User: The target is a ferredoxin from Saccharopolyspora, and the binder is an antibody Fv.

Target: MRVTIDVQKCVGAGQCVFAAGDVFDQDDADGTVRLLAGGHDAAVSAGHEEAVLEAARLCPSGAVTVTT

Starting design: VH: QVQLQESGPGLVKPSETLSLTCTVSGGSSSINKYPLGWIRQPPGKGLEWIGSIPRSRKTFYNPSLKSRVTISVDTSKNQFSLKMNSMTAADTAVYYCARGIRVRRGGRRVVLLDLFAYWGQGTLVTVSS VL: QSALTQPPSVSGAPGQRVAISCTGSSANIGGGGFVHWYQQLPRTAPKLLIYGNTYRASGVPDRFSGSQSGTSASLVITGLQPEDEADYFCQSLDIISLANVFGTGTKVTVL

Co-folded model of the target and the binder:
């Protein structure tokens, strides 16, 4: 499973960080989503897959997408 | 301790514009770090969200009010404001300003757009002909 | 915009358990956002009680608990006390409109 973020689509709602705080972070300046692993695309460990799927479903702007 | 105070007129004539200001004091951080919102409550009725401005500054409004509402922020004064045009008797309500909070989830601190932890005492605005 | 549906009132004797339902749609509960709960004492501002479906705000007694299942959420008060007599509102984010949606409100009466 891989996760991708699009920071420009992010409205700073915090939904995905609240759902999966071990994968995502929220930028201190503008509240937009970040990957803890860095960059805009990362592999998702098996222990985090359910939380990441929930985060993608809860993201109000489509800033978080998941591929298998 | 964070404190919010609404200020503005308590009486507005029909068709005129309401202008309210919320002053935020006592906090450790600038208001630009948190979501800011306006909520109203008609006497004896429930809460109605008017609009919010998140940290990203993309303002969101209640669709039923959007055409006549503007929310603005002055971070240098730790203030934010509500402007509502074309007031009618149906707009008579207690108006609250509110601010978000950082919460913990796992090892992270997060600010939710829709979570309001700090509220002003409210100001009654009456629209009277 | 639709309000989240709550019962208008619930009541209980001191020490009893009451539950308040909050029903929405897939756009705001379940498929939408997290549910928050506010307590409003007479002639006061709302105070945050529960956030993120289940988490108690600072200083909130553990006799208050929240849950979410499907398109519904619930606030439960155990060991009901006279000071719990208040109005209770749920809230969620509608992920289609990005609007905050409050529930219709529930008056809790302590008998």
């Amino acid at each position: 499973m891989r996760v991708t973020i699009d920071v420009q689509k992010c409205v700073g709602a915090g939904q995905c960080v609240f759902a999966a705080g071990d994968v995502f972070d929220q930028d201190d300046a503008d509240g937009t989503v970040r990957l803890l692993a860095g960059g805009h695309d990362a592999a998702v460990s098996a222990g985090h897959e359910e939380a990441v799927l929930e985060a993608a479903r809860l993201c109000p702007s489509g800033a978080v997408t998941v591929t298998t | 301790q964070v404190q919010l105070q609404e200020s503005g007129p308590g009486l507005v004539k029909p068709s005129e514009t309401l202008s309210l200001t919320c002053t935020v004091s006592g906090g450790s951080s600038s208001i630009n770090k948190y979501p800011l919102g306006w909520i109203r409550q008609p006497p004896g009725k429930g809460l109605e969200w008017i609009g919010s401005i998140p940290r990203s500054r993309k303002t969101f409004y209640n669709p039923s009010l959007k055409s006549r509402v503007t929310i603005s922020v002055d971070t240098s004064k730790n203030q934010f404001s509500l402007k509502m045009n074309s007031m009618t008797a149906a707009d008579t309500a207690v108006y609250y300003c509110a601010r978000g909070i950082r919460v913990r989830r796992g090892g992270r601190r997060v600010v939710l757009l829709d979570l309001f932890a700090y509220w002003g005492q409210g100001t009654l605005v009456t629209v009277s002909s | 915009q639709s309000a989240l549906t709550q019962p208008p009132s619930v009541s209980g004797a001191p020490g009893q358990r009451v539950a308040i339902s909050c029903t929405g749609s897939s756009a705001n509960i379940g498929g939408g956002g997290f549910v928050h709960w506010y307590q409003q004492l007479p002639r006061t501002a709302p105070k945050l009680l529960i956030y993120g479906n289940t988490y108690r705000a600072s200083g909130v007694p553990d006799r208050f608990s929240g849950s979410q299942s499907g398109t519904s959420a619930s606030l439960v008060i155990t060991g009901l006390q006279p000071e719990d007599e208040a109005d209770y509102f749920c809230q969620s984010l509608d992920i289609i409109s990005l609007a905050n949606v409050f529930g219709t409100g529930t008056k809790v009466t302590v008998l």

How does it sit?

Expert: All structures and binding effects here are computed and await experimental testing. Numbering runs sequentially along each chain; binder residues carry VH or VL, and unlabelled ones are the target's.

CDR-H3 lies along a target helix, with VH Val110 and Leu112 against Gly14 and Phe18. VL Phe34, Tyr51 and Tyr55 also surround Phe18. On either side, VH Arg55 hydrogen-bonds to the Gln26–Asp28 stretch and VL Ile95 rests on Pro60.

User: What happens with VH glycine 107 to tyrosine, VL phenylalanine 34 to tyrosine and VL tyrosine 55 to aspartate?

Expert: Computed binding goes up, making this the working design. VL Tyr34 keeps the old ring's contacts and adds hydrogen bonds to Glu54 and, through its backbone, Gln15. That may outweigh VL Asp55 only grazing Phe18, though no edit is isolated. VH Tyr107 makes no lasting contact.

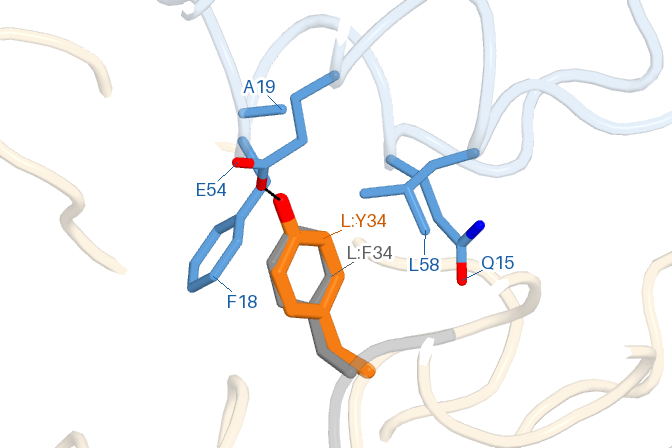
VL phenylalanine 34 to tyrosine near Gln15, Phe18 and Glu54, with the old side chain gray, the new orange and the target blue. The close-ups each come from a single predicted structure, whose polar contacts are dashed; the description keeps to bonds found in a majority of the models.

User: Try VH arginine 108 to lysine, VH leucine 112 to phenylalanine, VL glycine 33 to lysine and VL glycine 52 to glutamine.

Expert: This candidate is far inferior by the score, with no reliable placement. In the working design VH Leu112 fits against Gly14, Gln15 and Phe18, where a ring might be too bulky.

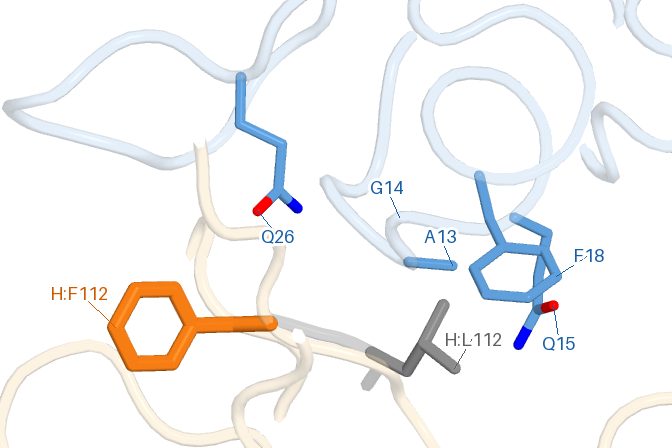
VH leucine 112 to phenylalanine near Gly14, Gln15 and Phe18.

User: VH arginine 105 to leucine, with VH leucine 113 to glutamine?

Expert: It is predicted to bind much more weakly, and its position is uncertain. The edits disturb VH Arg105's contact with Phe18 and put a polar group where VH Leu113 meets Ala13; either could matter.

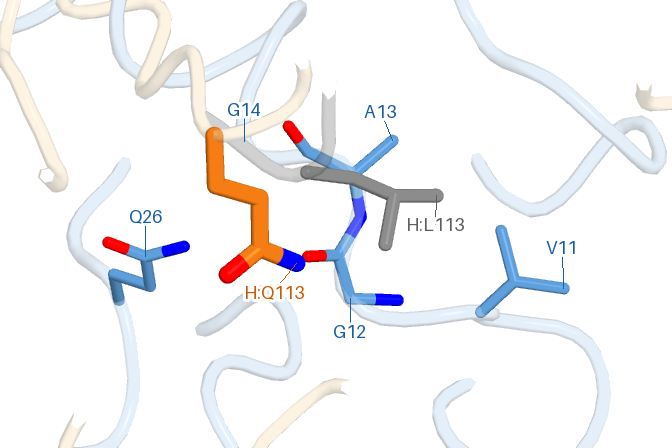
VH leucine 113 to glutamine, overlaid on the earlier pose, near Val11 and Ala13.

User: What about VH arginine 108 to tryptophan, plus VL glycine 31 to alanine, glycine 52 to serine and leucine 93 to phenylalanine?

Expert: Computed binding drops sharply, leaving no dependable pose. VH Arg108 lies along Leu36 and hydrogen-bonds to Gly21's backbone, a reach tryptophan may lack. The replaced VL residues only brush the target.

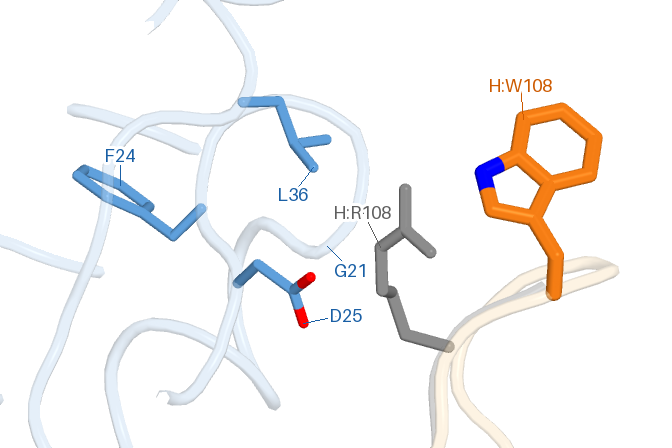
VH arginine 108 to tryptophan, overlaid on the earlier pose, near Gly21 and Leu36.

User: And VH valine 103 to isoleucine, arginine 105 to histidine and valine 110 to glutamate, with VL aspartate 55 to lysine?

Expert: This comes out far behind in the prediction, without settling on the target. VH Val110 covers Gly14, Val17 and Phe18, a nonpolar patch where burying a charge is probably costly.

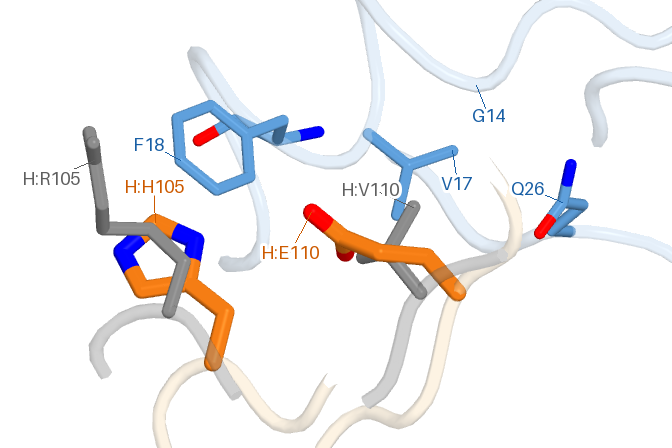
VH valine 110 to glutamate and arginine 105 to histidine near Val17 and Phe18.

User: How about VH valine 111 to phenylalanine, with VL tyrosine 51 to leucine and leucine 93 to phenylalanine?

Expert: The set is predicted to be deleterious. VH Phe111 keeps its backbone bond to Gln26 and leans against it, but VL Leu51 gives up the tyrosine's contact with Phe18. Salt bridges from VH Lys33 and Arg102 to Asp28 also disappear.

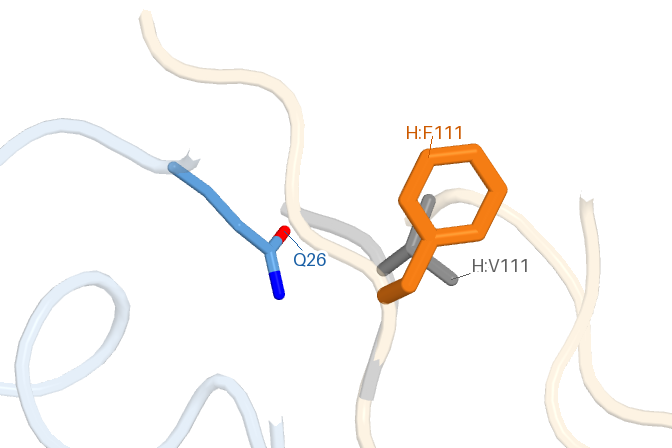
VH valine 111 to phenylalanine beside Gln26.

User: VH arginine 55 to phenylalanine, with VL glycine 52 to lysine?

Expert: Computed binding falls steeply, and no trustworthy pose emerges. Phenylalanine cannot reproduce VH Arg55's hydrogen bonds to the Asp27 and Asp28 backbone, and lysine may crowd Phe18.

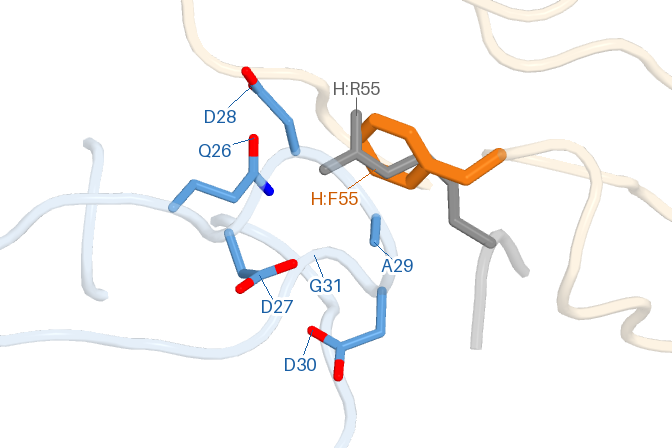
VH arginine 55 to phenylalanine near Asp27, Asp28 and Asp30.

User: Consider VH valine 103 to phenylalanine and valine 111 to leucine, with VL glycine 33 to phenylalanine and leucine 98 to valine.

Expert: The candidate is much inferior by the score and cannot be placed reliably. A ring replacing VH Val103 could crowd Phe18, while shortening VL Leu98 could loosen its contacts with Val11 and Pro60.

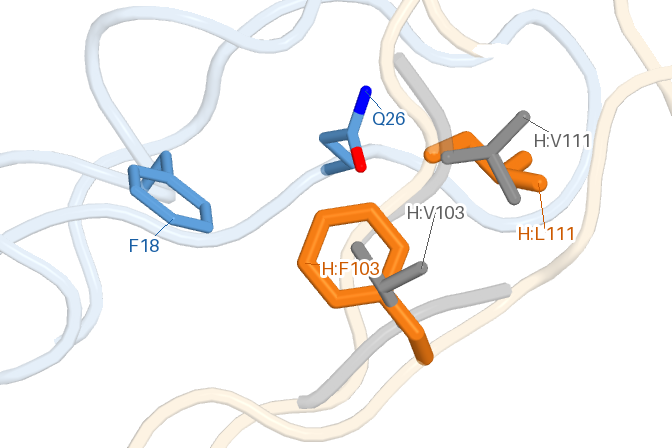
VH valine 111 to leucine and valine 103 to phenylalanine near Gln26 and Phe18.

User: What of VH arginine 55 to alanine, with VL glycine 30 to arginine and aspartate 55 to proline?

Expert: It is predicted to bind more weakly. VH Ala55 touches Asp30 but loses arginine's hydrogen bonds, and the Asp28 salt bridges go too. Neither new VL residue engages the target steadily.

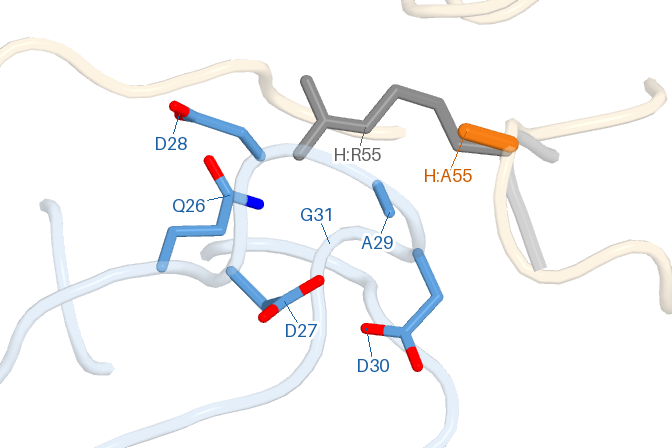
VH arginine 55 to alanine near Asp27, Asp28 and Asp30.

User: Take VH serine 56 to valine and valine 111 to threonine, with VL glycine 30 to arginine and leucine 93 to phenylalanine.

Expert: Computed binding goes down. VH Thr111 adds a hydrogen bond to Gln26 and VL Phe93 meets Pro60, but VH Val56 loses serine's faint contacts and VL Tyr34 no longer presses against Gln15. The contacts give no clear explanation.

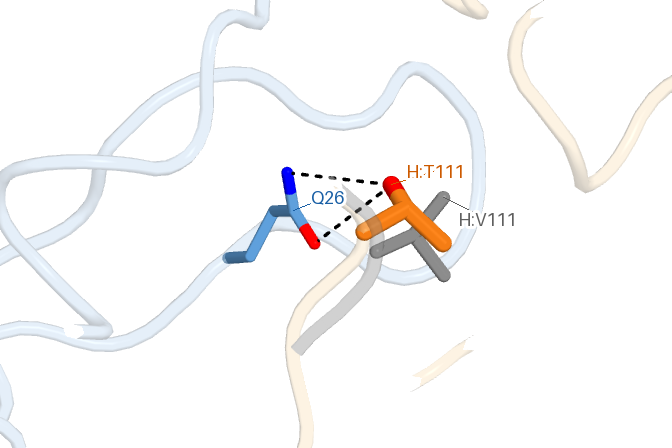
VH valine 111 to threonine beside Gln26.

User: VH arginine 105 to serine, leucine 112 to phenylalanine and leucine 113 to threonine, with VL tyrosine 34 to leucine?

Expert: These are predicted to be strongly deleterious, with the pose unresolved. VH Arg105, VH Leu112 and VL Tyr34 all touch Phe18, so replacing them together plausibly dismantles its surroundings.

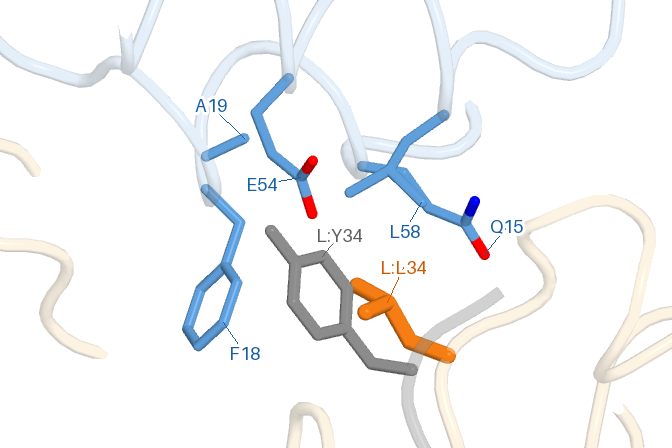
VL tyrosine 34 to leucine near Gln15, Phe18 and Leu58.

User: And VH isoleucine 31 to phenylalanine, lysine 33 to isoleucine, arginine 55 to histidine and phenylalanine 60 to leucine?

Expert: This comes out ahead in the prediction and becomes the working design. VH Ile33 trades the Asp28 salt bridge for contact with Ala29 and Asp30, while VH His55 bonds to Gly31's backbone. VH Leu113 shifts from Ala13 to Val11 and Gly12, and VH Asp114 bonds to Gln15. VH Phe31 and Leu60 make little or no contact. Shape and hydrogen bonding apparently can replace charge at this acidic loop.

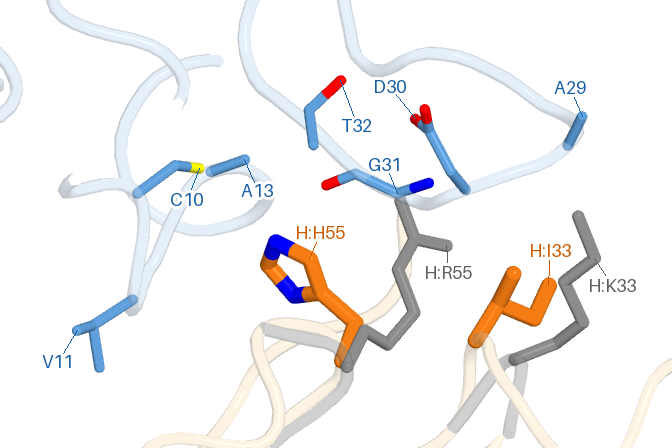
VH arginine 55 to histidine and lysine 33 to isoleucine near Ala29, Asp30 and Gly31, with the old binder overlaid on the new pose.

User: VH leucine 112 to valine, with VL glycine 31 to proline and leucine 98 to phenylalanine?

Expert: Predicted binding is far weaker, with no credible pose. Valine may underfill VH Leu112's place beside Phe18, and proline could distort the backbone through which VL Gly31 now bonds to Arg57.

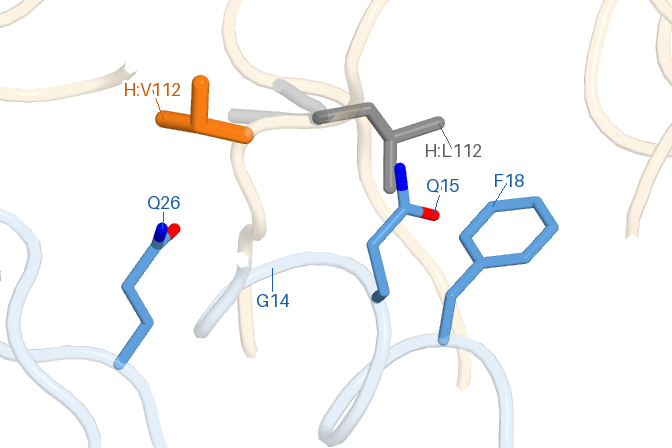
VH leucine 112 to valine, overlaid on the earlier pose, near Gly14 and Phe18.

User: Try VH aspartate 114 to phenylalanine, with VL glycine 31 to isoleucine and tyrosine 34 to tryptophan.

Expert: The candidate trails far behind in the prediction. VL Trp34 covers more of the target and VH Arg108 gains a salt bridge to Asp25. However, VH Phe114 loses the hydrogen bond to Gln15 and VL Ile31 the one to Arg57, which may cost more.

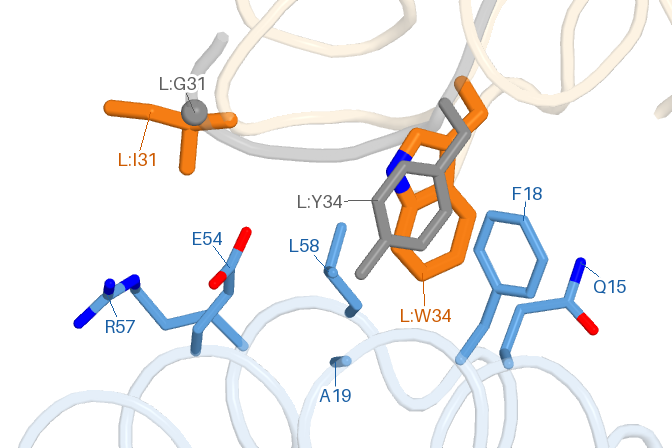
VL tyrosine 34 to tryptophan and glycine 31 to isoleucine near Phe18, Arg57 and Leu58.

User: What about VH isoleucine 33 to valine, with VL glycine 32 to proline and glycine 33 to tyrosine?

Expert: It is inferior by the score. VH Val33 keeps Ala29 but loses Asp30. Both new VL residues reach Leu58 while VL Tyr34 leaves it, so they may merely displace an existing contact.

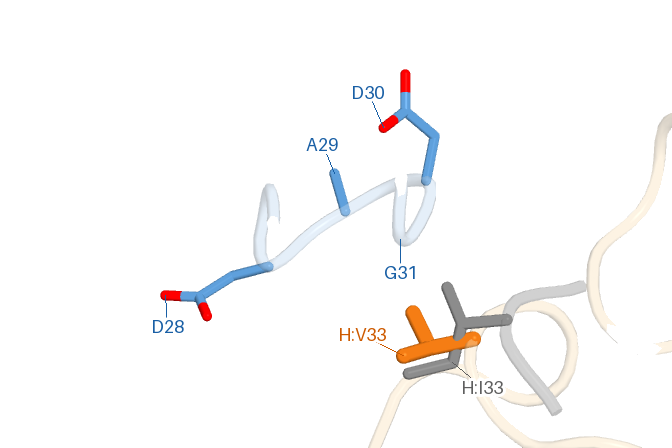
VH isoleucine 33 to valine near Ala29 and Asp30.

User: VH valine 111 to serine, with VL leucine 93 to tryptophan?

Expert: Computed binding goes down markedly. VH Ser111 retains the backbone bond to Gln26 and VL Trp93 reaches Pro60. But VH Leu113 slips back to Ala13 and VH Asp114 releases Gln15, suggesting a less favorable seating of CDR-H3.

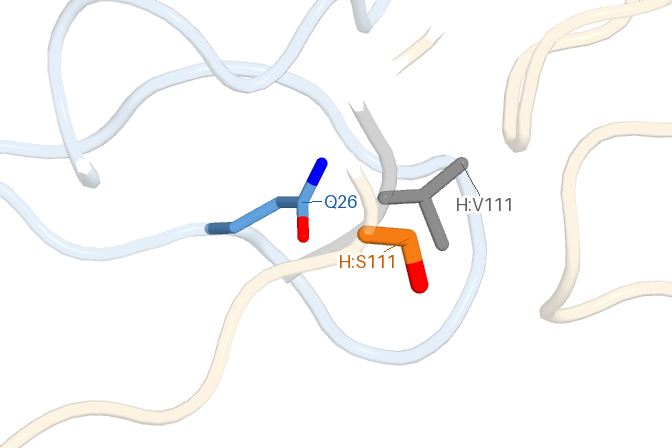
VH valine 111 to serine beside Gln26.

User: And VL glycine 32 to tyrosine, with VL valine 35 to isoleucine?

Expert: The pair is predicted to be beneficial and joins the working design. Where glycine only skims Leu58, VL Tyr32 makes a backbone hydrogen bond to Arg57. VL Ile35 has no lasting target contact, so any effect is probably indirect. VH His55 also gains a bond to Asp30's backbone, and VH Leu113's backbone one to Gln15.

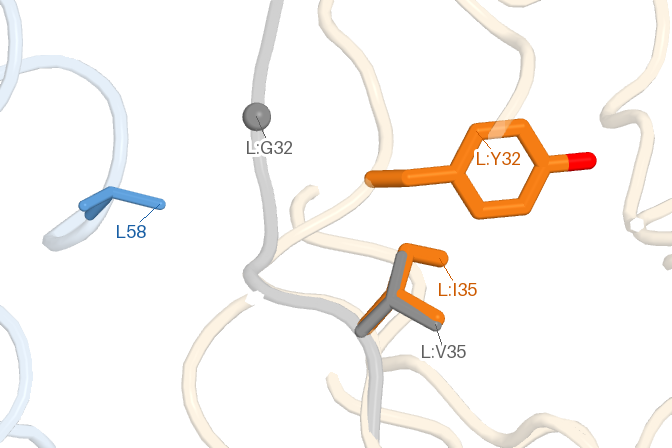
VL glycine 32 to tyrosine and valine 35 to isoleucine near Leu58.

User: Which design is best overall?

Expert: That latest one, which is far superior to the start by the score, though its modeled interface is only moderately certain.

Final design: VH: QVQLQESGPGLVKPSETLSLTCTVSGGSSSFNIYPLGWIRQPPGKGLEWIGSIPHSRKTLYNPSLKSRVTISVDTSKNQFSLKMNSMTAADTAVYYCARGIRVRRGYRRVVLLDLFAYWGQGTLVTVSS VL: QSALTQPPSVSGAPGQRVAISCTGSSANIGGYGYIHWYQQLPRTAPKLLIYGNTDRASGVPDRFSGSQSGTSASLVITGLQPEDEADYFCQSLDIISLANVFGTGTKVTVL

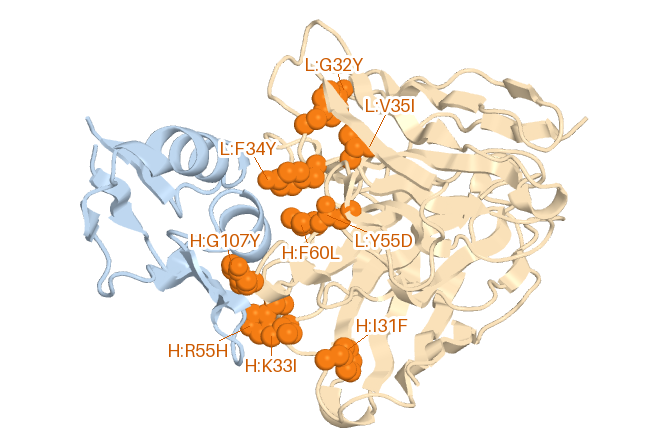
The final complex, with the target pale blue, the binder pale orange and changed side chains as orange spheres.

User: What does this target want from a binder?

Expert: The predictions favor nonpolar cover for the Gly14–Phe18 helix from VH Val110 and Leu112, aromatic VL Tyr34 and Tyr51 around Phe18, and the long side chains of VH Arg105 and Arg108 against Phe18 and Leu36. Hydrogen bonds surround that core: VH Asp114 to Gln15, and the backbones of VH Val111, VH Leu113 and VL Tyr32 to Gln26, Gln15 and Arg57. At the edges, they favor VH Ile33 and hydrogen-bonding His55 at the acidic loop, and aliphatic VL Ile95 and Leu98 on Pro60.

They disfavor charge at VH 110, resizing VH Leu112, replacing VH Val111, adding a side chain at VL Gly31 or Gly52, and a ring at VL 93. Every candidate combines edits, so these preferences are inferences.